Antibody Fv design against an antitoxin Xre/MbcA/ParS-like domain

The target is an antitoxin Xre/MbcA/ParS-like toxin-binding domain-containing protein from Alphaproteobacteria.

Target sequence: MLAAFLDDIREGDMIAPRRMAERLRLPMTRLSRLAHLNRNTMTTHPGSPAVQAKLGEIARIIARAADLAGDEGKAIIWFKHQPLPGFGKTPEELVEDGHADIVIEDLDRMAAGVYS

Starting Fv, with heavy (HC) and light (LC) chains each numbered sequentially: VH: QVQLVQSGAEVKKPGSSVKVSCKASGGTFGRSFVSWVRQAPGQGLEWMGWILPRYGLTNYAQKFQGRVIITADESSNTAYMELNSLKSEDTAVYYCAKEGTKRSDGSDTYTYGAFGIWGQGTMVTVSS VL: DIVLTQTPLSLPVSLGDQASISCRSSQSLELFFGNTLLHWYLQKPGQSPKLLIYKVSNRASGVPDRFSGSGSGTDFTLKISRVEAEDLGVYFCSQAVSPYGPTFGAGTKLELK

Co-folded model of the target and the binder:
């Protein structure tokens, strides 16, 4: 189930980069670095498939973490501040390093361990 | 069932290096951590580091940073731990280990740091 | 970093006794999502360590139900309801919460009186 976070960052059917930056309490320049996007592309072509795919990846991480925590605010704090076990880096840092896939796999392992 | 088989015992001089291998058979190799843990004679367990072979990412315990190199070869399902600048206090049994166990319903579970699969150990003796 | 303190370091028992081993952590081992990465191992003489309990209270495959784990936050306990000869050896707790990797307690030797 999608968390309320996804609804809060959309305008229509699309992620609005401005709304996402506000919700994460990040400057637009920081969001573009995190998503590996050119800032100008993100601001001038926010609806392009490339922008939506990159922002969507981050948004899904946070939404999934919010479902696990039962609390969207805790998921954002986790994303920004809690190092992943074993890595010495937060989810935000791993995503910036190009390792969103590692963060997603870690969430998958946590979900399986909780409910299986 | 996943099994981990390590290379044989080694005798080394101080200042040299050792490289221990750990071959995995069965199960998945590249997507889970391979950790190295050592135990000096009569002492406790000491985690040295891990590799995530698919991504080539490593993490080393602070004590071993700069002396340990952990690598892996996904095509042969083998991980390696190299320890440089050996000292007599590096005399220990070196284990490789992986997460994994089964739940009561028979399903697999993988919890970080829950090493359910261990190699047989490799004795490394450092003496002059 | 996170220090684990096991007590006692040596636990002499008679067969059939109940045994209890404590592991105390210098920091909370609870992560977000209710995930507490505290594990227990047994190392019998001449063998590799074997996983007994993962995430505080979950028995690993093949571990008899006389072993139970409990605790939260910083205080954890492993109990053996009736010690058998095969249970003798050194017990280690381990944390996997640190961003810098797992650490182990010093061990508790379960031995015959």
């Amino acid at each position: 189930m999608l968390a309320a976070f996804l609804d809060d960052i959309r305008e229509g059917d699309m992620i609005a980069p401005r709304r996402m930056a506000e919700r994460l309490r990040l400057p637009m320049t920081r969001l573009s670095r995190l998503a590996h996007l050119n800032r100008n592309t993100m601001t001038t072509h926010p609806g392009s498939p490339a922008v939506q795919a990159k922002l969507g990846e981050i948004a899904r991480i946070i939404a999934r973490a919010a479902d696990l925590a039962g609390d969207e605010g805790k998921a954002i704090i986790w994303f920004k501040h809690q190092p992943l076990p074993g890595f010495g880096k937060t989810p935000e840092e791993l995503v910036e390093d190009g390792h969103a896939d590692i963060v997603i796999e870690d969430l998958d392992r946590m979900a399986a361990g909780v409910y299986s | 069932q996943v099994q981990l088989v390590q290379s044989g015992a080694e005798v080394k001089k101080p200042g040299s290096s050792v490289k221990v291998s750990c071959k995995a058979s069965g199960g998945t190799f590249g997507r889970s951590f391979v950790s190295w843990v050592r135990q000096a004679p009569g002492q406790g367990l000491e985690w040295m580091g891990w590799i995530l072979p698919r991504y080539g990412l490593t993490n080393y315990a602070q004590k071993f940073q700069g002396r340990v190199i952990i690598t892996a070869d996904e095509s042969s399902n083998t991980a390696y731990m190299e320890l440089n600048s050996l000292k007599s206090e590096d005399t220990a049994v070196y284990y490789c280990a992986k997460e994994g166990t089964k739940r009561s319903d028979g399903s697999d579970t993988y919890t970080y740091g829950a090493f359910g699969i261990w190699g047989q150990g490799t004795m490394v003796t450092v003496s002059s | 970093d996170i220090v684990l303190t096991q007590t006692p370091l040596s636990l002499p028992v008679s067969l059939g006794d109940q045994a209890s081993i404590s592991c105390r952590s210098s920091q909370s081992l609870e992560l977000f999502f209710g995930n507490t990465l505290l594990h227990w191992y047994l190392q019998k003489p001449g063998q590799s360590p074997k996983l007994l309990i993962y995430k505080v209270s979950n028995r690993a495959s093949g571990v008899p139900d006389r072993f139970s784990g409990s605790g939260s936050g910083t205080d954890f306990t492993l109990k053996i309801s009736r010690v058998e000869a095969e249970d003798l050896g050194v017990y280690f707790c381990s944390q996997a919460v640190s961003p810098y990797g797992p650490t182990f307690g010093a061990g508790t030797k379960l031995e015959l009186k």

Every structure and every effect on binding described here is a computational prediction, not a measurement.

Mutant 1. LC V97P replaces a CDR-L3 valine that only grazes target P85. With this mutation, the predicted affinity for the target falls. The proline grazes P85 too, while LC F32 loses contact with target K74. A more constrained backbone here may shift the neighboring loops. The starting Fv remains the working design.

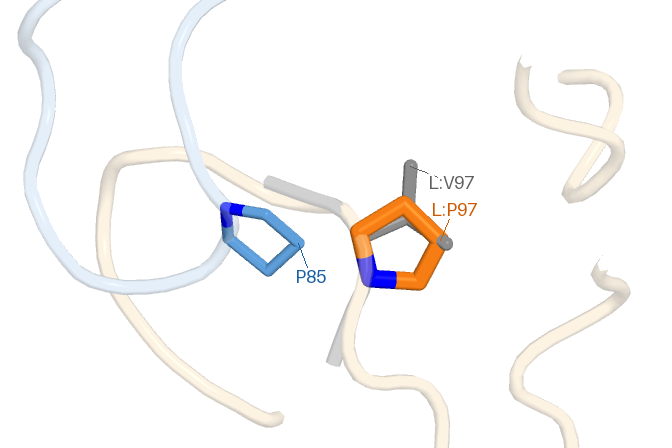
LC V97P beside target P85, with the old side chain in gray, the new one in orange and target residues in blue. The close-ups each come from a single predicted structure, whose polar contacts are dashed; the discussion ignores those that don't recur across predictions.

Mutant 2. HC Y55H changes a CDR-H2 tyrosine that lies against target D101 and I102 and hydrogen-bonds to E105. LC N35Q lengthens a CDR-L1 asparagine that brushes target M110. Predicted affinity improves over the working design. The histidine keeps I102 and hydrogen-bonds to D101. The glutamine hydrogen-bonds to the M110 backbone and rests against M110 and V114, though LC L37 leaves target P85. The longer reach plausibly helps, but neither mutation is tested alone. Both carry forward.

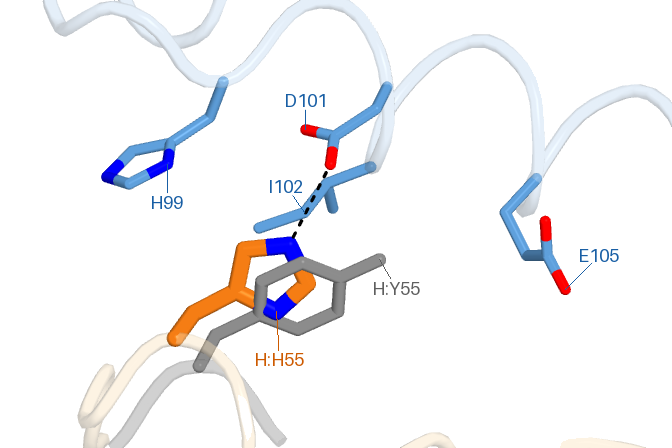
HC Y55H with target H99, D101, I102 and E105.

Mutant 3. HC Y112Q replaces a CDR-H3 tyrosine lying over target P85 and G86. It is expected to leave binding about as it is. The glutamine stays on P85 and hydrogen-bonds to its backbone, which may offset the lost G86 contact. The working design keeps the tyrosine.

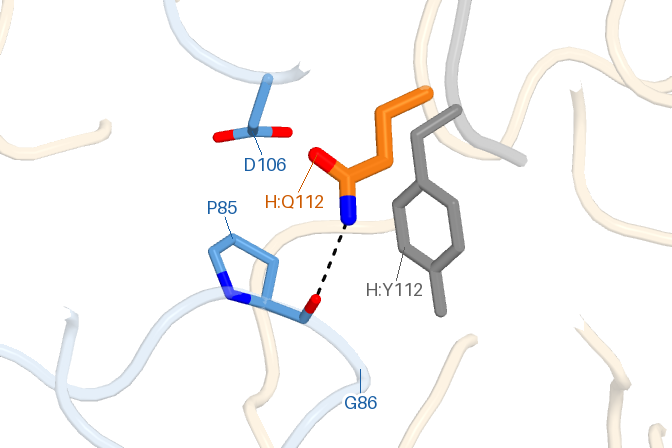
HC Y112Q with target P85, G86 and D106.

Mutant 4. LC L31F enlarges a CDR-L1 leucine that sits against target P85. Following this mutation, the binder is predicted to hold the target less tightly. The phenylalanine meets the same proline, so the contacts do not explain the loss, although a rigid ring may fit less well. The leucine stays.

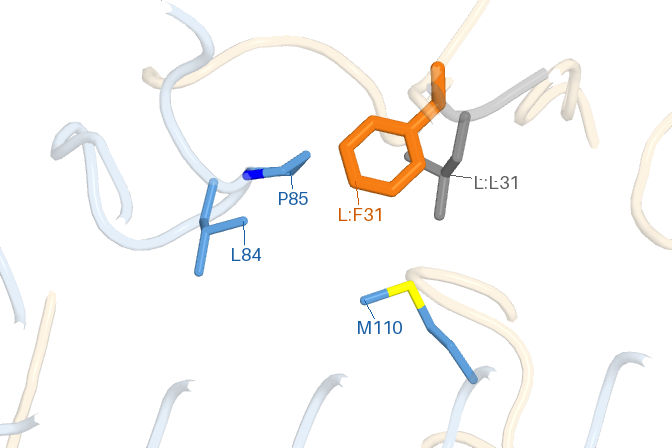
LC L31F with target L84, P85 and M110.

Mutant 5. HC R31N removes a CDR-H1 arginine that forms a salt bridge with target E105. LC P99M replaces a CDR-L3 proline that touches target P83 and shares a backbone hydrogen bond with G88. With this pair, modelled affinity falls. The asparagine hydrogen-bonds to target R109 through backbone, and the methionine touches P83 and G88, but both original polar links are gone. HC L57 also loses target F87, and LC L31 loses P85. Either mutation could be responsible, and neither is kept.

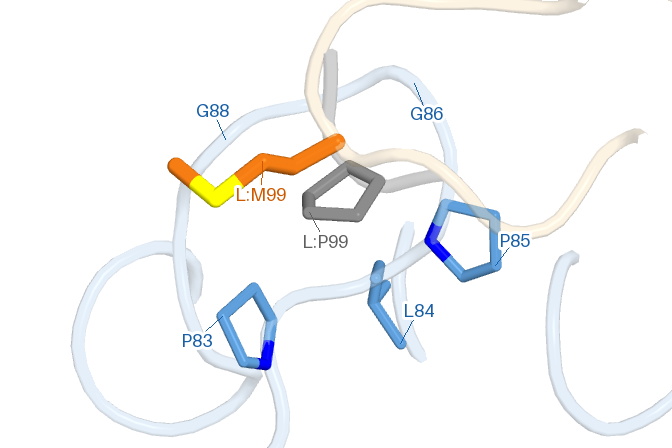
LC P99M with target P83, L84, P85, G86 and G88.

Mutant 6. HC G106S in CDR-H3, LC L29V in CDR-L1, and LC V97A and LC Y100S in CDR-L3 come together. Only LC V97 touches the target, lightly, at P85. Computed affinity is improved over the working design. The new residues add no contacts themselves. However, HC E99 gains a salt bridge with target R109, and HC Y112 now meets and hydrogen-bonds to target D106. The effect appears indirect, perhaps through CDR-H3 settling differently against that helix. All four join the working design.

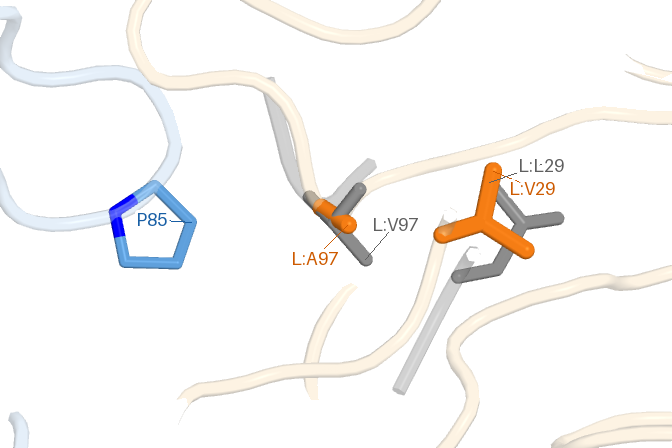
LC V97A and LC L29V with target P85.

Mutant 7. HC F33P replaces a CDR-H1 phenylalanine that rests against target F87. It is expected to improve binding. The proline gives up that aromatic contact and only skims target R109. HC S32 now lies against R109, while HC R31 loses a backbone hydrogen bond to it. Proline may shape the loop so that it sits better along the helix. This mutant becomes the working design.

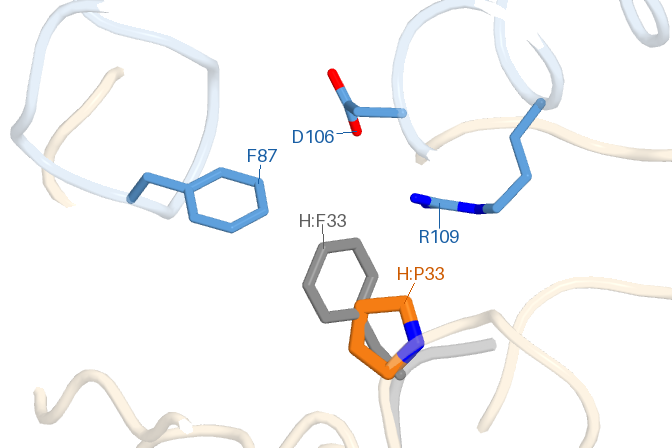
HC F33P with target F87, D106 and R109.

Mutant 8. HC Y112L changes the CDR-H3 tyrosine, which by now hydrogen-bonds to target D106 and lies along D106, R109 and M110. Following this mutation, the binder is predicted to bind less tightly. The leucine contacts only target P85. LC Q35 regains M110, but HC R31, S32 and L57 lose close contact with target E105, R109 and I102, respectively. Leucine cannot hydrogen-bond to the aspartate, and this position probably matters more than it did in mutant 3, before it engaged the helix. The tyrosine stays.

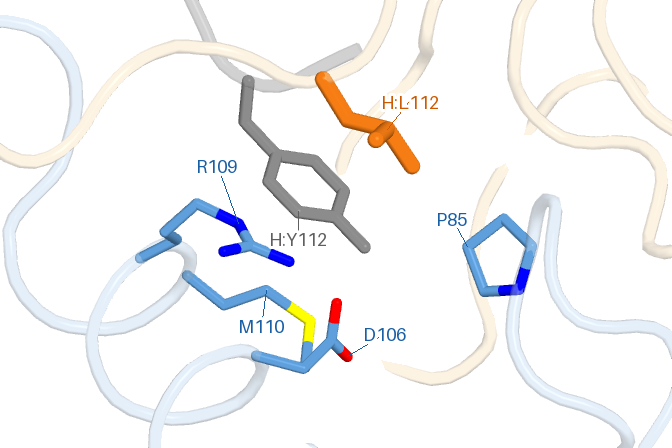
HC Y112L with target P85, D106, R109 and M110.

Mutant 9. HC S32W enlarges the CDR-H1 serine next to target R109. LC P99N replaces the proline that touches target P83 and now makes backbone hydrogen bonds with G86, F87 and G88. With these mutations, predicted affinity falls sharply. The tryptophan still meets R109 and the asparagine P83, but those backbone bonds vanish. HC H55 gains target H99, while HC L57, Y110 and Y112 lose target I102, R109 and M110, respectively. Lost loop pairing and crowding by tryptophan are both plausible causes. The pair is dropped.

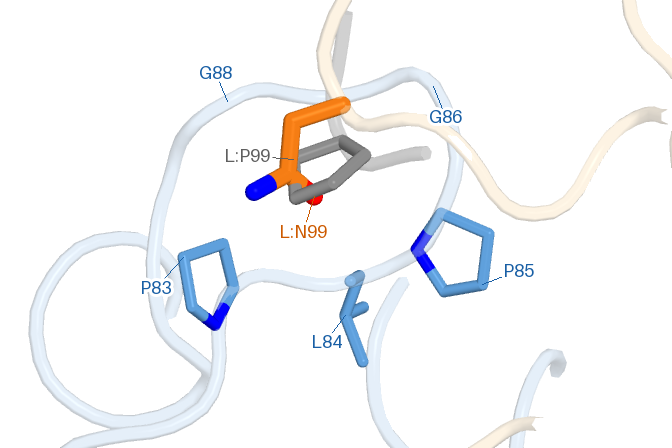
LC P99N with target P83, L84, P85, G86 and G88.

Mutant 10. LC K55T shortens a CDR-L2 lysine that hydrogen-bonds to the backbone of target G113. LC A97M, S98Q and P99L rewrite the CDR-L3 stretch that grazes target P85, touches P83 and pairs with the G86–G88 backbone. Computed affinity is greatly diminished relative to the working design. No reliable bound arrangement emerges, so new contacts cannot be assigned. Three bulkier residues may disrupt the pairing, and threonine lacks the reach of lysine. None is kept.

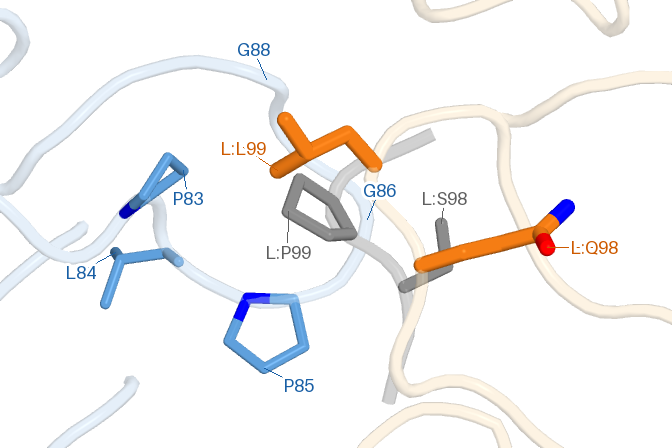
LC P99L and LC S98Q with target P83, L84, P85, G86 and G88.

Mutant 11. HC H55V replaces the histidine that now touches target I102 and hydrogen-bonds to E105, and HC E99Y removes the CDR-H3 partner of target R109. In CDR-L1, LC L31V shortens the leucine on target P85 and M110, and LC F33W enlarges a ring nestled among target A65, L68, A69, W78, L107 and M110. The set is expected to weaken binding greatly. The tryptophan keeps the same neighbors, but HC V55 meets only target H99, HC Y99 has no stable contact, and LC V31 merely grazes P85. HC R31, S32 and L57 also lose contacts along the helix. The missing polar links are likely contributors, though no mutation is isolated. All are dropped.

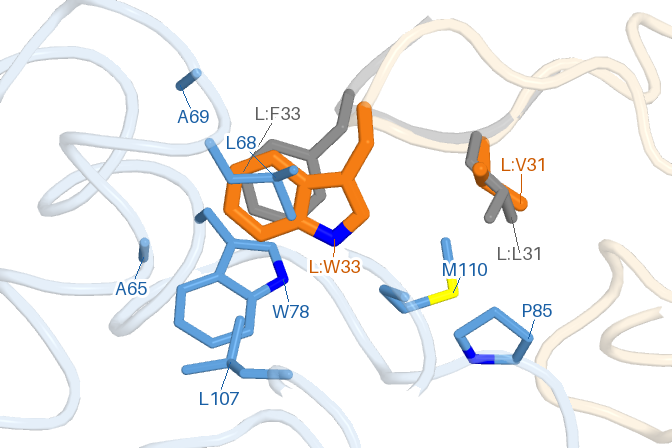
LC F33W and LC L31V with target A65, L68, A69, W78, P85, L107 and M110.

Mutant 12. HC R31H replaces the arginine salt-bridged to target E105, and HC T109L replaces a CDR-H3 threonine touching target S116. Following these mutations, the binder is predicted to bind less tightly. The histidine only brushes E105 and R109, and the leucine finds no lasting partner. HC Y112 gains target P85, but HC S32 loses R109 and LC Q35 loses V114. A shorter, mostly neutral histidine probably cannot replace the arginine, although the leucine may share the blame. Neither carries forward.

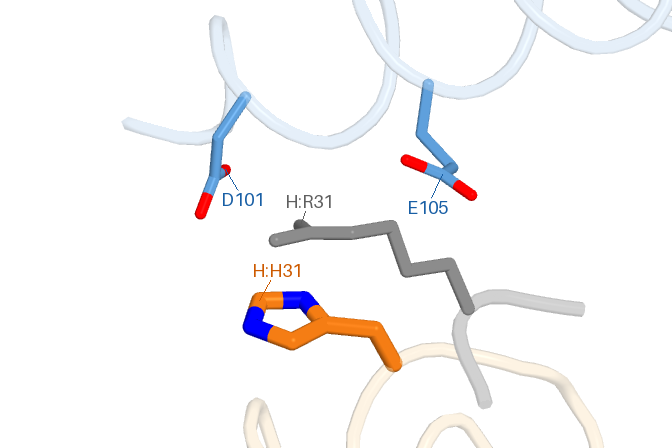
HC R31H with target D101 and E105.

Mutant 13. HC P33I replaces the proline skimming target R109. LC S98K replaces a serine whose backbone hydrogen-bonds to that of target G86. With this pair, modelled affinity drops steeply. Both new residues keep those contacts, and HC R31 regains its backbone bond to R109 as HC S32 loses contact there. This reverses the shift seen in mutant 7, but the contacts do not explain so large a loss. The working design is unchanged.

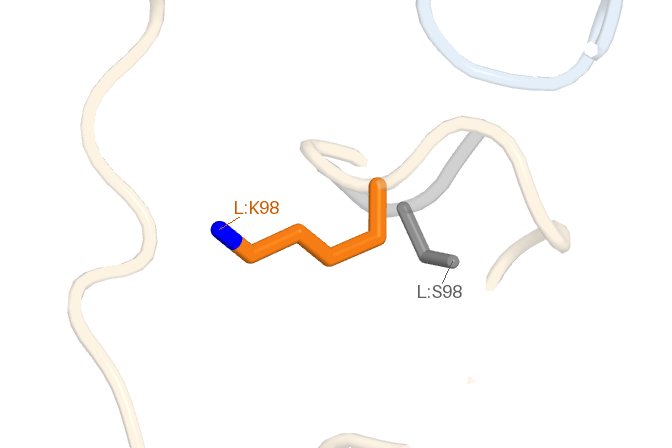
LC S98K, with no target residue close enough to be drawn.

Mutant 14. HC W50Y changes a CDR-H2 tryptophan that covers target G86 and F87 and hydrogen-bonds to the G86 backbone. HC Y112E puts an acid where tyrosine bonds to target D106. LC F32H replaces a CDR-L1 ring lying against target K74, I77, W78 and Q82, and LC P99I replaces the proline paired with target G86–G88. Predicted affinity is far below that of the working design. The complex cannot be modelled with confidence. Repulsion from D106, weaker hydrophobic contact and lost loop pairing could all contribute. The set is discarded.

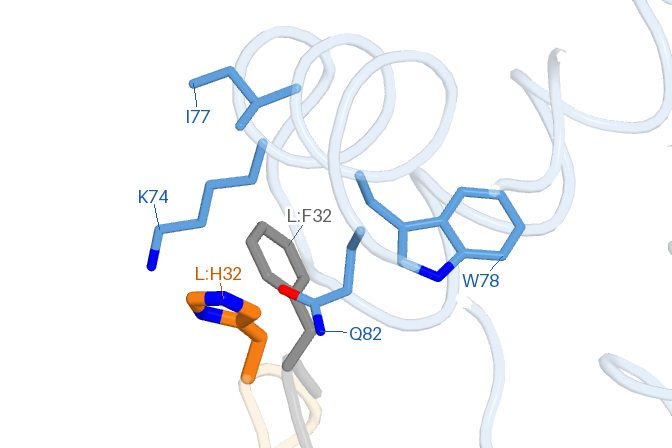
LC F32H, laid onto the earlier design's pose, with target K74, I77, W78 and Q82.

Mutant 15. HC P33F and LC Q35N restore starting residues at positions now near target R109 and V114. HC H55K replaces the histidine on target I102 and E105, and LC P99D replaces the proline paired with target G86–G88. Together they are expected to weaken binding severely. The restored residues make little or no contact, and the aspartate keeps only target P83. The lysine touches target H99 and I102 and forms a salt bridge with D101. HC R54 also bridges to D101, and LC L31 and F32 gain contacts with target Q82. Meanwhile HC S32, LC F32 and LC F33 lose target R109, K74 and L107, respectively. The new charge pairs apparently cannot offset the lost backbone bonds and packing. None is kept.

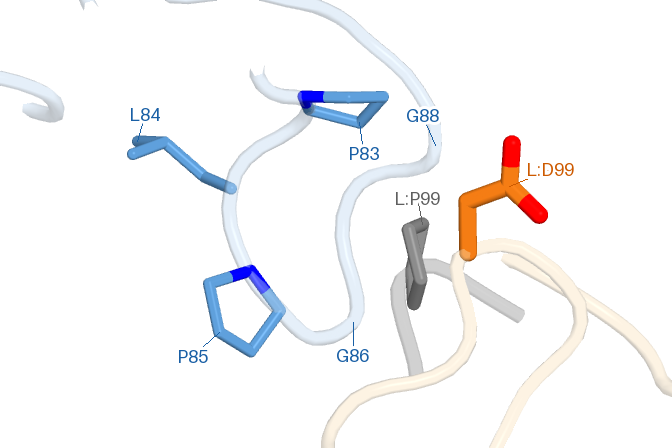
LC P99D with target P83, L84, P85, G86 and G88.

Mutant 16. HC P33A replaces the proline near target R109, and HC Y112H shrinks the ring lying along target D106, R109 and M110. Following these mutations, the binder is predicted to hold the target less tightly. The alanine has no stable contact. The histidine keeps the D106 hydrogen bond and touches target P85 and M110, but it no longer meets R109, and neither do HC S32 and Y110. The hydrogen bond alone seems insufficient when the packing around R109 is lost. Both are dropped.

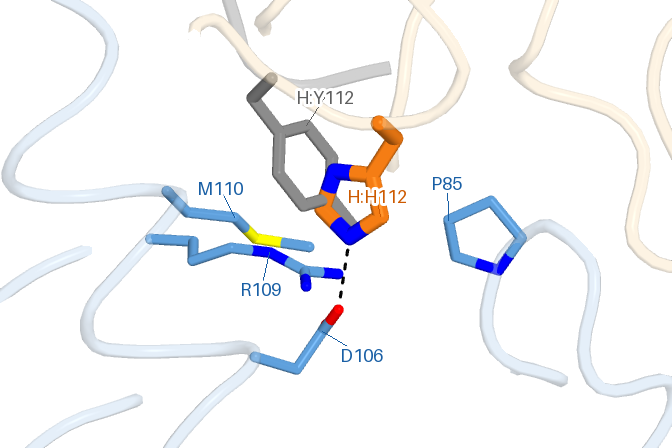
HC Y112H with target P85, D106, R109 and M110.

Mutant 17. HC Y110R replaces a CDR-H3 tyrosine resting on target R109 and A112. LC G101D replaces a CDR-L3 glycine that grazes target G86. With these mutations, computed affinity falls sharply, and no dependable bound structure is found. The arginine could repel R109, and the aspartate could crowd or strain the loop beside G86. Neither is kept.

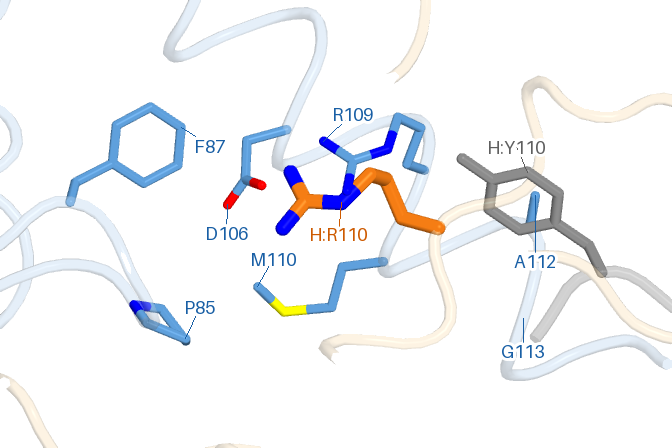
HC Y110R, laid onto the earlier design's pose, with target P85, F87, D106, R109, M110, A112 and G113.

The best design is mutant 7, which carries HC F33P, Y55H and G106S with LC L29V, N35Q, V97A and Y100S. Its interface is modelled with confidence, and it is predicted to bind far better than the starting Fv.

Final sequence: VH: QVQLVQSGAEVKKPGSSVKVSCKASGGTFGRSPVSWVRQAPGQGLEWMGWILPRHGLTNYAQKFQGRVIITADESSNTAYMELNSLKSEDTAVYYCAKEGTKRSDSSDTYTYGAFGIWGQGTMVTVSS VL: DIVLTQTPLSLPVSLGDQASISCRSSQSVELFFGQTLLHWYLQKPGQSPKLLIYKVSNRASGVPDRFSGSGSGTDFTLKISRVEAEDLGVYFCSQAASPSGPTFGAGTKLELK

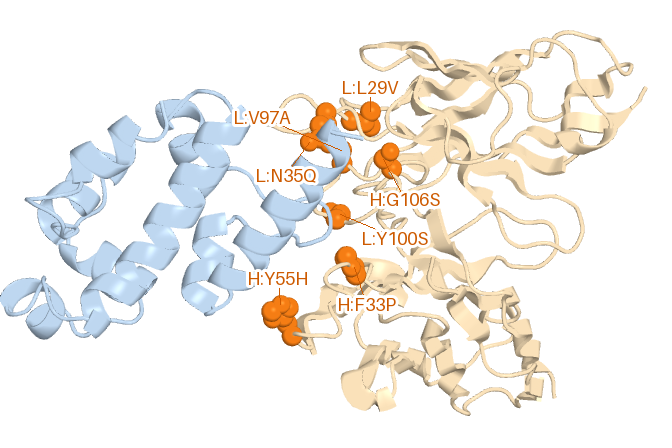
The final complex, with the target in pale blue, the binder in pale orange and side chains that differ from the start as orange spheres.

The predictions favor a binder that holds three parts of this target. The first is the P83–G88 loop, bound largely through its backbone by LC S98 and P99 and by HC W50 and N59, with HC W50, L52 and L57 covering target F87. Proline looks preferred at LC 99: every mutant replacing it loses the backbone pairing or a reliable structure, though each carries other mutations too.

The second is the hydrophobic surface around target W78, which takes the aromatic rings of LC F32 and F33. Nearby, leucine is favored over phenylalanine at LC 31, between target P85 and M110.

The third is the helical stretch from target D101 to V114, which favors matched charges backed by close packing. HC R31 supplies a positive charge and HC H55 a hydrogen bond for target E105. Target R109 takes an acid at HC 99, with HC S32, Y110 and Y112 alongside, and HC Y112 also hydrogen-bonds to D106. The long polar side chains of LC Q35 and K55 reach target V114 and the G113 backbone.

Residues with little contact also count: the predictions favor proline at HC 33 and, as a group, smaller side chains at LC 29, 97 and 100 with serine at HC 106. They disfavor proline at LC 97 and leucine at HC 112. Less certainly, since these changes come only in combinations, they argue against adding bulk to CDR-L3, removing the salt bridges to target E105 and R109, or placing like charges beside target D106 and R109.